# Reading a nanobody interface on prolyl aminopeptidase

The nanobody covers a surface of prolyl aminopeptidase where a helix, carrying both hydrophobic and charged side chains, lies beside a strand whose backbone is open to hydrogen bonding.

Target sequence: MRELYPPIEPYNQGMLQVSNLHRISYEESGNPEGKPIVVLHGGPGGGSQPFYRQYFNPNQWRIVVFDQRGSGKSTPHAELQENTTWDLVSDIEKLRLHLGIEQWVVFGGSWGSCKTPT

Starting nanobody: EVQLVESGGGLVQPGRSLTLSCAASGFTVSDYIMGWYRQAPGKQRELVAAIRGGSTWYADSVKGRFTISRDNAKNSIYLQMNSLRPEDTALYYCAKIGFDPDPDGLLVLRVYWGQGTQVTVSS

This is the structural model for those sequences.
């Protein structure tokens, strides 16, 4: 297994209203002109972790990480209403369009490959 | 070659109904997530309805008014739009929402859509 890339800080952060009830927290790291990738955190509740930014070469990738509904910095916290697999697809699409991304790699969770670009 | 051809748009009065149709070729609609996006003037394109297998999803703004359906024999999807409002005025796109491996085995989300069909809701 390749070691993680060095720690980096996001160059952009924000909140996106994805329904009447839910707002998701997102961040962008790495290269704003790089190949876009969205990272889906595993496990409910805890949200994304800084090490998700470290799986990918920051010179090559535009790394988008967000807290799925009901987790992390997303509001409301621990909310289960409107929190289905379809709502996740909708949120990924809303975030993609919000960030002006035409297509992107989806990594992690039930959607992603376990392969890490090296 | 993936092709998506939308039809059924038009000018209608508020409160009326329309049915949009989408004929697909180059792939089998039952194998993919299919959906309808719309783009109102000056706004971002948004997903309003989606279908996969027997499961459907709707954006909050259209729940209870819009119904997506699929006809596998005709390789087509439809959007029944009831109780139309001026806010529904938009260019409507039929879409294939695909998750395909790239050469490195990573899944790439790519949306294919057609040229769209205009819906105008005005008194």
């Amino acid at each position: 297994m390749r070691e993680l890339y060095p720690p980096i800080e996001p160059y952009n952060q924000g909140m996106l209203q994805v329904s009447n009830l839910h707002r998701i927290s997102y961040e962008e790291s790495g290269n704003p002109e790089g190949k876009p990738i969205v990272v889906l955190h595993g496990g409910p509740g805890g949200g994304s972790q800084p090490f998700y930014r470290q799986y990918f070469n920051p010179n090559q990738w535009r790394i988008v990480v967000f807290d799925q509904r009901g987790s992390g910095k997303s509001t409301p916290h621990a909310e289960l209403q409107e929190n289905t697999t379809w709502d996740l697809v909708s949120d990924i699409e809303k975030l993609r369009l919000h960030l002006g991304i035409e297509q992107w790699v989806v990594f992690g969770g039930s959607w992603g490959s376990c392969k890490t670009p090296t | 070659e993936v092709q998506l051809v939308e039809s059924g748009g038009g000018l209608v009065q508020p409160g009326r109904s329309l049915t949009l149709s989408c004929a697909a070729s180059g792939f089998t609609v039952s194998d993919y997530i299919m959906g309808w996006y719309r783009q109102a003037p000056g706004k971002q394109r948004e997903l309003v309805a989606a279908i996969r297998g027997g499961s459907t999803w709707y954006a909050d703004s259209v729940k209870g008014r819009f119904t997506i359906s699929r006809d596998n024999a005709k390789n087509s999807i439809y959007l029944q739009m009831n109780s139309l409002r001026p806010e529904d005025t938009a260019l409507y796109y039929c879409a294939k929402i695909g998750f395909d491996p790239d050469p490195d085995g990573l899944l790439v989300l790519r949306v294919y859509w057609g040229q769209g069909t205009q819906v105008t809701v005005s008194s």

Every structure and binding effect described here is predicted by computation, not measured. Numbering runs sequentially along each chain and follows no antibody scheme.

At the start, the binder's I33, A50, R52, S55 and W57 gather around target W86 on the helix. In CDR3, L107 and L109 form backbone hydrogen bonds with target V106 and W104 on the strand. Each round is compared with the parent, the best design so far.

## Round 1: W57->Y

What happens when this CDR2 tryptophan becomes tyrosine?

Result: The variant is expected to be a weaker binder, so the parent stays. W57 lies against target W86 and S90. The variant cannot be placed reliably, leaving the tyrosine's contacts unknown.

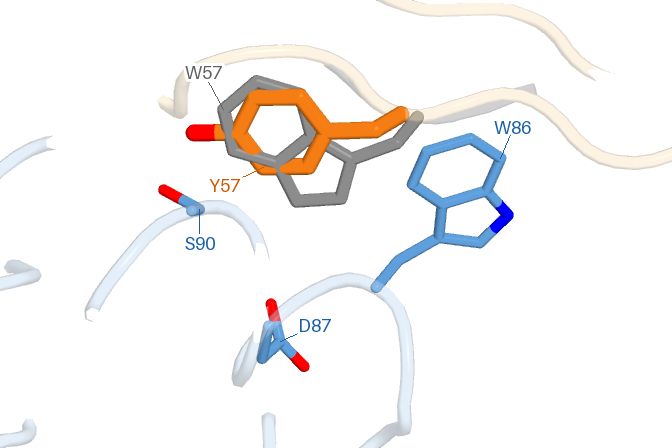
W57->Y laid onto the parent's pose, with the old side chain gray, the new one orange, and target W86, D87 and S90 blue. Dashes in these pictures mark polar contacts in a single prediction; only those that persist from model to model count as bonds in the text.

## Round 2: L109->Q

How does glutamine compare with leucine at this CDR3 position?

Result: Predicted binding is about the same, and the parent is kept. Q109 retains the backbone bond and packing with target W104, loses contact with V106, and adds hydrogen bonds to E93 and W104. The polar gains may offset the lost hydrophobic contact.

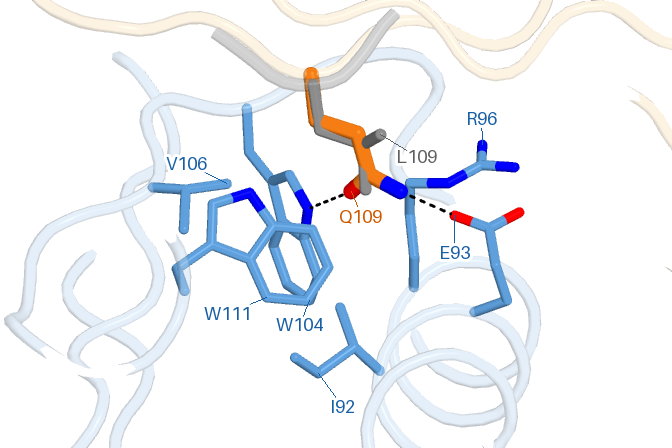
L109->Q beside target E93, W104 and V106.

## Round 3: W57->Y and L109->Q

What do these CDR2 and CDR3 substitutions do together?

Result: A stronger binder is expected, and both are carried forward. Y57 rests against target W86 and S90 as tryptophan does, and adds a hydrogen bond to S90. Q109 repeats its round 2 contacts. Neither substitution helps alone, so the benefit appears to depend on the pair.

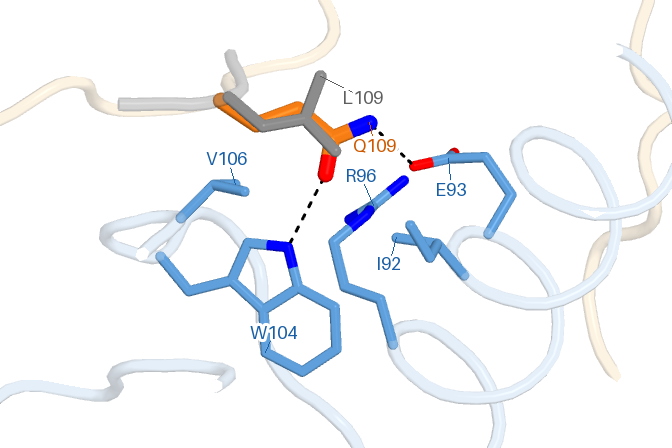
L109->Q in the double variant, with target E93, R96, W104 and V106.

## Round 4: V108->T

What follows when threonine replaces this CDR3 valine?

Result: This design is expected to be a far weaker binder and is dropped. V108 leans on target Q103, between the binder residues that pair with the strand. Swapping a methyl for a hydroxyl may unsettle that segment, though there is no dependable structure to check.

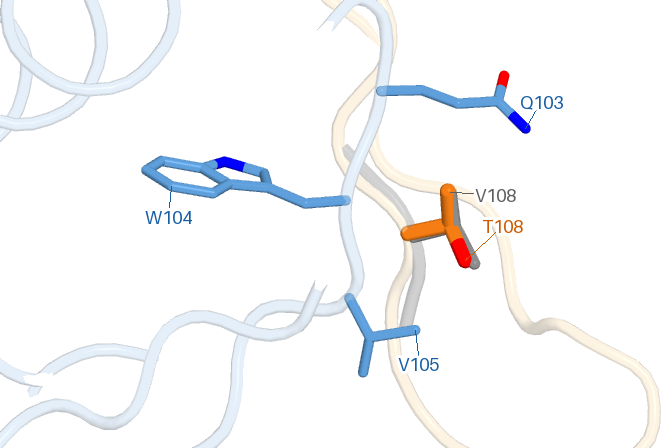
V108->T near target Q103, W104 and V105.

## Round 5: D31->N and Y57->A

How does the design fare with asparagine in CDR1 and alanine in CDR2?

Result: The expectation is a weaker binder, and neither is kept. Binder position 31 has no steady contact either way. A57 still touches target W86 but loses the packing and hydrogen bond with S90. Binder S55 also loses its hydrogen bond to W86, while binder D60 gains contacts with target N20. The missing ring is the likelier cause, but it is not tested alone.

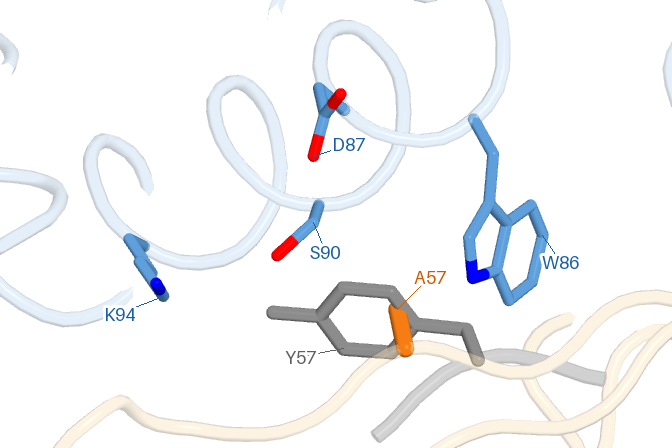
Y57->A with target W86, D87, S90 and K94.

## Round 6: G105->N

What if this CDR3 glycine gains a side chain?

Result: A much weaker binder is predicted, so glycine stays. G105 has no lasting target contact, and the variant's placement is uncertain. Contacts offer no explanation; the loop may need a backbone shape that glycine adopts more easily.

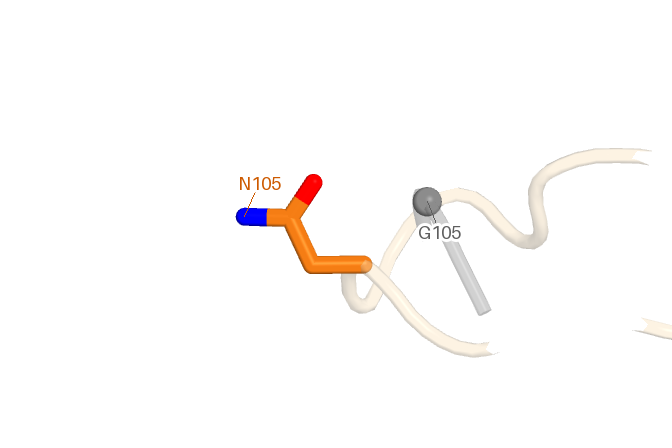
G105->N, with no target residue close enough to draw.

## Round 7: R52->N

What does asparagine do in place of this CDR2 arginine?

Result: It is expected to make a far weaker binder, and the parent stands. R52 lies against target W86. The shorter asparagine may fail to cover that ring, although the variant yields no trustworthy arrangement.

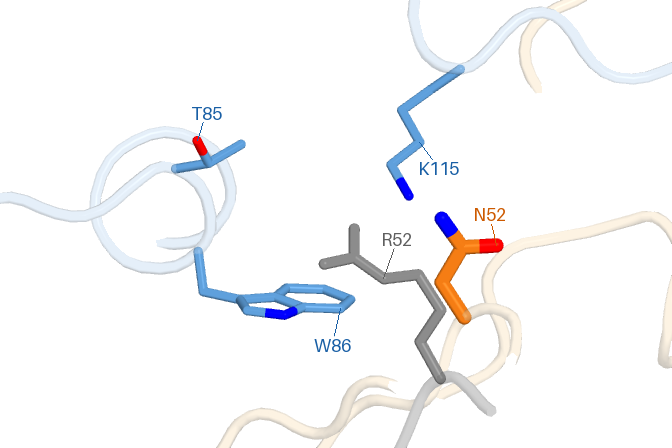
R52->N near target T85, W86 and K115.

## Round 8: P101->L

How does exchanging this CDR3 proline for leucine turn out?

Result: The variant is expected to be a stronger binder and becomes the parent. Neither residue contacts the target consistently, so the effect may be indirect, perhaps through releasing proline's backbone constraint.

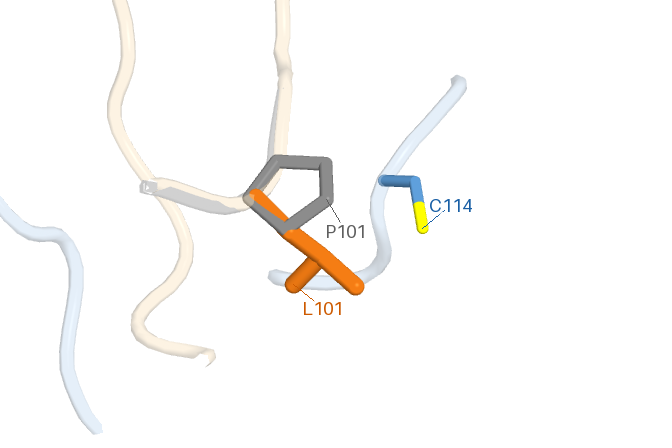
P101->L with target C114.

## Round 9: I33->Y

What comes of an aromatic ring at this CDR1 position?

Result: An equally strong binder, roughly, is expected, and I33 remains. Tyrosine keeps the contact with target W86 and reaches W111, but binder L106 loses touch with target W61. These changes may cancel.

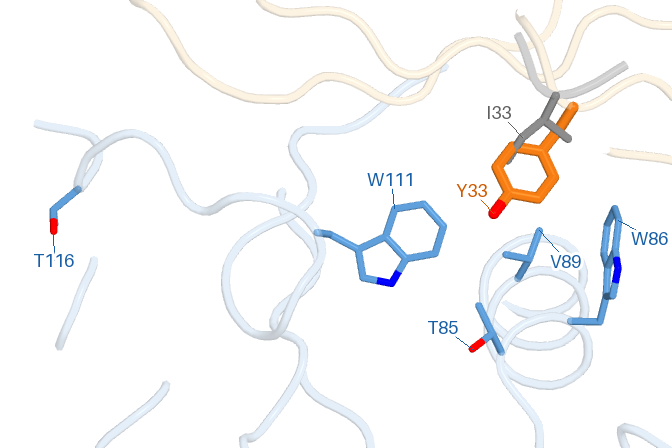
I33->Y among target W86, V89 and W111.

## Round 10: T56->A and L101->N

What is the effect of alanine in CDR2 combined with asparagine in CDR3?

Result: Together they are expected to give a weaker binder, and both are discarded. Binder position 56 only grazes target W86 before and after, and position 101 still lacks a steady partner. The contacts neither explain the decline nor single out a substitution.

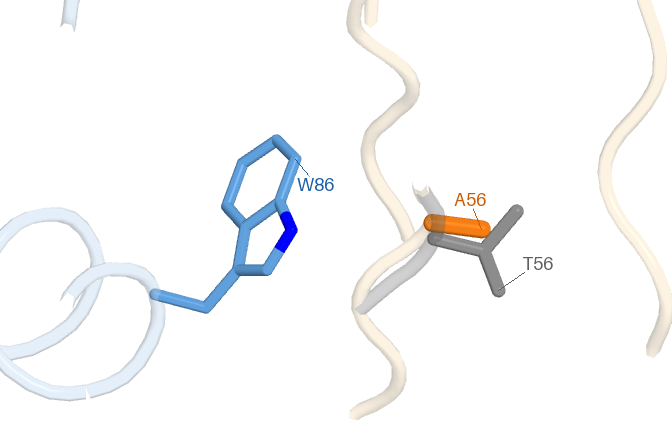
T56->A beside target W86.

## Round 11: Q109->L

What if this CDR3 position returns to leucine?

Result: Predicted binding weakens, so Q109 stays. Leucine keeps the backbone bond and regains target V106, and binder V108 picks up target V105, but the side-chain hydrogen bonds to target E93 and W104 disappear. With Y57 and L101 present, those bonds seem worth more than the extra packing.

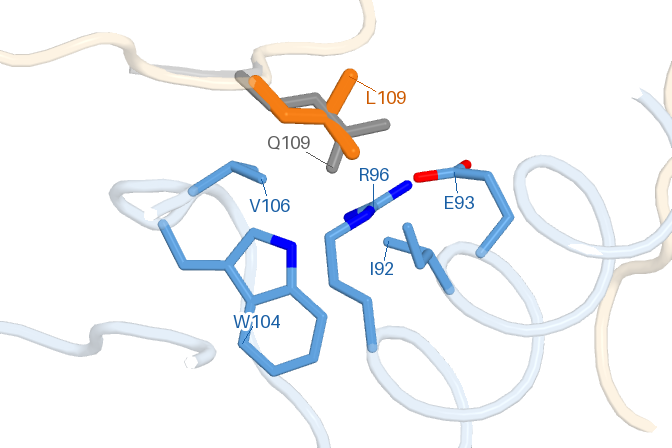
Q109->L with target E93, W104 and V106.

## Round 12: I51->F

How does phenylalanine compare with this CDR2 isoleucine?

Result: It is expected to yield a weaker binder and is not adopted. Both residues merely brush target W86, so the cause may lie in how the larger ring fits within the nanobody.

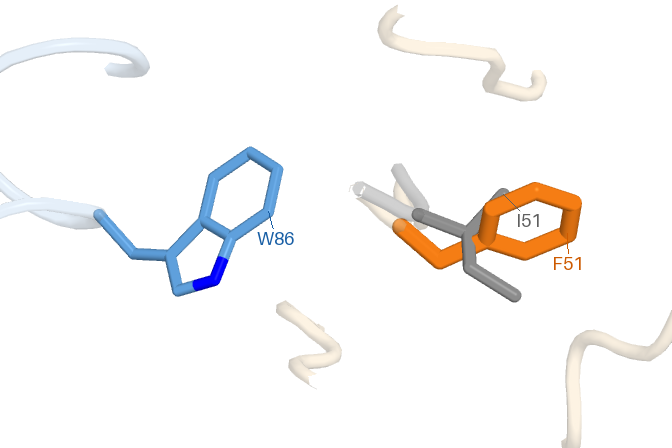
I51->F near target W86.

## Round 13: S55->V

What happens when this CDR2 serine becomes valine?

Result: A weaker binder is expected, leaving the parent unchanged. Valine still touches target W86 but has no hydroxyl to hydrogen bond with it. A new contact between binder L47 and target S90 apparently does not compensate.

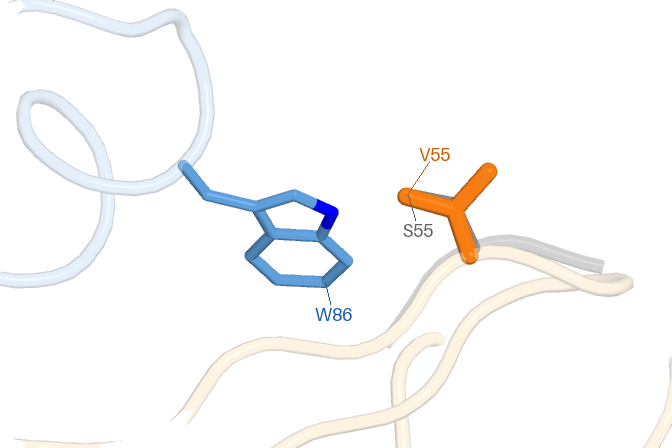
S55->V next to target W86.

## Round 14: V111->T

What does threonine do at this CDR3 valine?

Result: The design is expected to be a stronger binder, and T111 joins the parent. Valine simply rests against target R96, whereas threonine hydrogen bonds to E93 and R96, so a hydroxyl seems to suit this charged patch. Binder Q109 also gains a bond to R96, and binder L47 and F99 meet target S90 and I92, respectively. Binder L106 loses target W61.

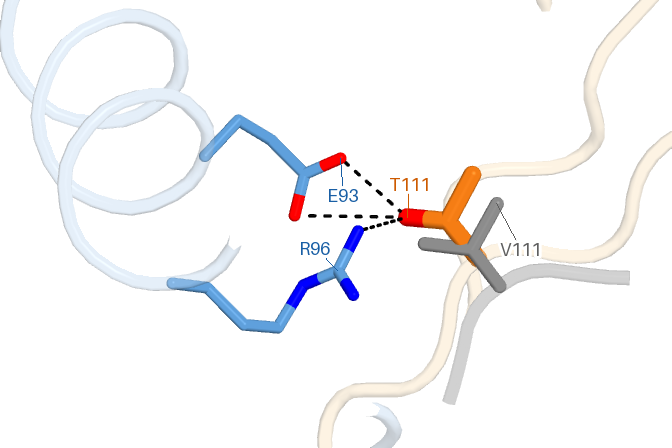
V111->T with target E93 and R96.

## Round 15: I33->Y

How does this CDR1 substitution behave now that T111 is present?

Result: Expected binding is again essentially unchanged, and I33 is retained. Tyrosine keeps target W86 and this time adds V89, with no evident benefit.

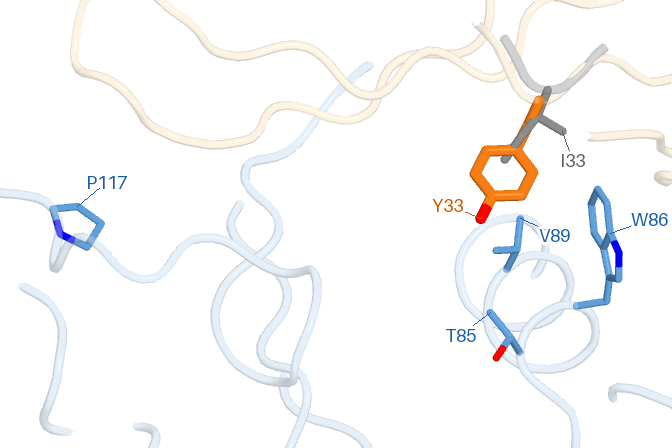
I33->Y near target T85, W86, V89 and P117.

## Round 16: F99->V and R110->E

What follows from a smaller hydrophobic residue and a charge reversal in CDR3?

Result: The pair is expected to produce a far weaker binder and is rejected. Position 99 trades target I92 for W111. E110 stays against target Q103 and hydrogen bonds to it, but arginine's salt bridge to target E102 is gone, and the like charges may repel. Either substitution, or both, could be responsible.

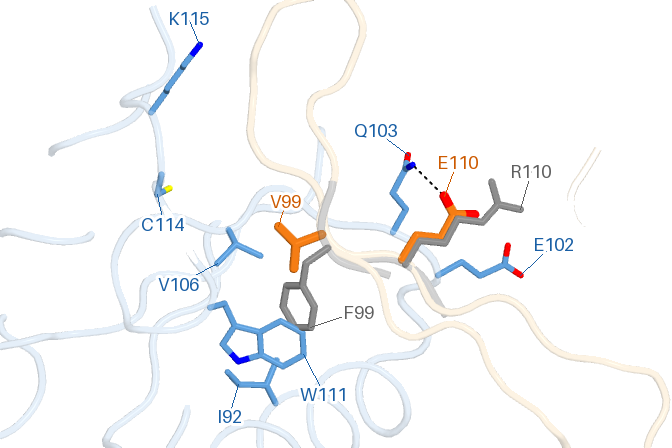
F99->V and R110->E with target I92, E102, Q103 and W111.

## Round 17: T111->E

What if glutamate takes this CDR3 position?

Result: The prediction is a much weaker binder, so T111 stays. Threonine hydrogen bonds to target E93 and R96. The variant has no reliable placement, but a longer, negative side chain could crowd this spot or repel E93.

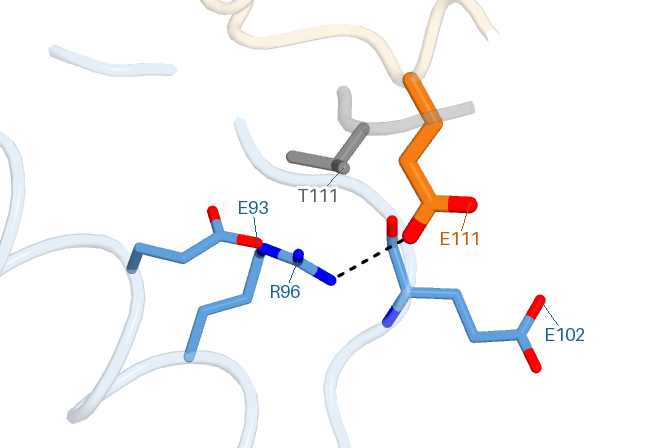
T111->E near target E93, R96 and E102.

## The final design

The best design comes from round 14 and carries W57->Y, P101->L, L109->Q and V111->T. It is expected to be a far stronger binder than the start, with moderate confidence in its modelled interface.

Final nanobody: EVQLVESGGGLVQPGRSLTLSCAASGFTVSDYIMGWYRQAPGKQRELVAAIRGGSTYYADSVKGRFTISRDNAKNSIYLQMNSLRPEDTALYYCAKIGFDLDPDGLLVQRTYWGQGTQVTVSS

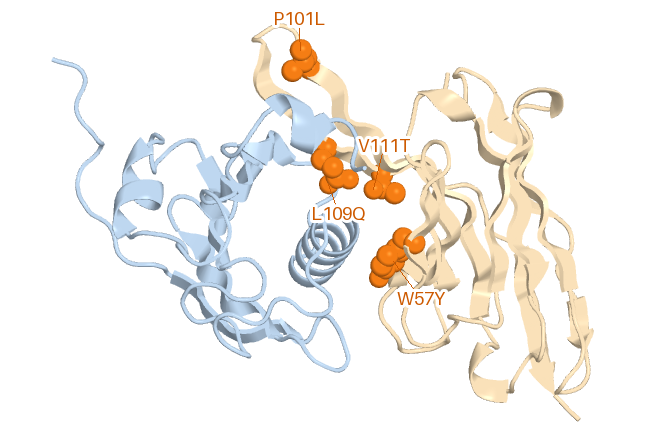
The whole final complex, with the target pale blue, the binder pale orange, and side chains that differ from the start as orange spheres.

## What this target wants from a binder

Around target W86 and S90, the predictions favor the binder's long R52, the hydroxyl of S55, and Y57 when paired with Q109. Binder position 33 accepts isoleucine or tyrosine. At target E93 and R96, they favor neutral hydrogen-bonding side chains, as in binder Q109 and T111.

Along the target strand, the favored design keeps backbone pairing through binder positions 107 and 109, with nonpolar V108 between them. It also keeps F99 against target I92 and R110 opposite target E102, although these are only tested together. Away from steady contacts, binder G105 and L101 are preferred.

The predictions argue against shortening R52 to asparagine, removing the hydroxyl at binder position 55, or placing phenylalanine at 51, asparagine at 105 or glutamate at 111. Polarity has to match its surroundings: the same valine-to-threonine change is favored at 111 and strongly disfavored at 108.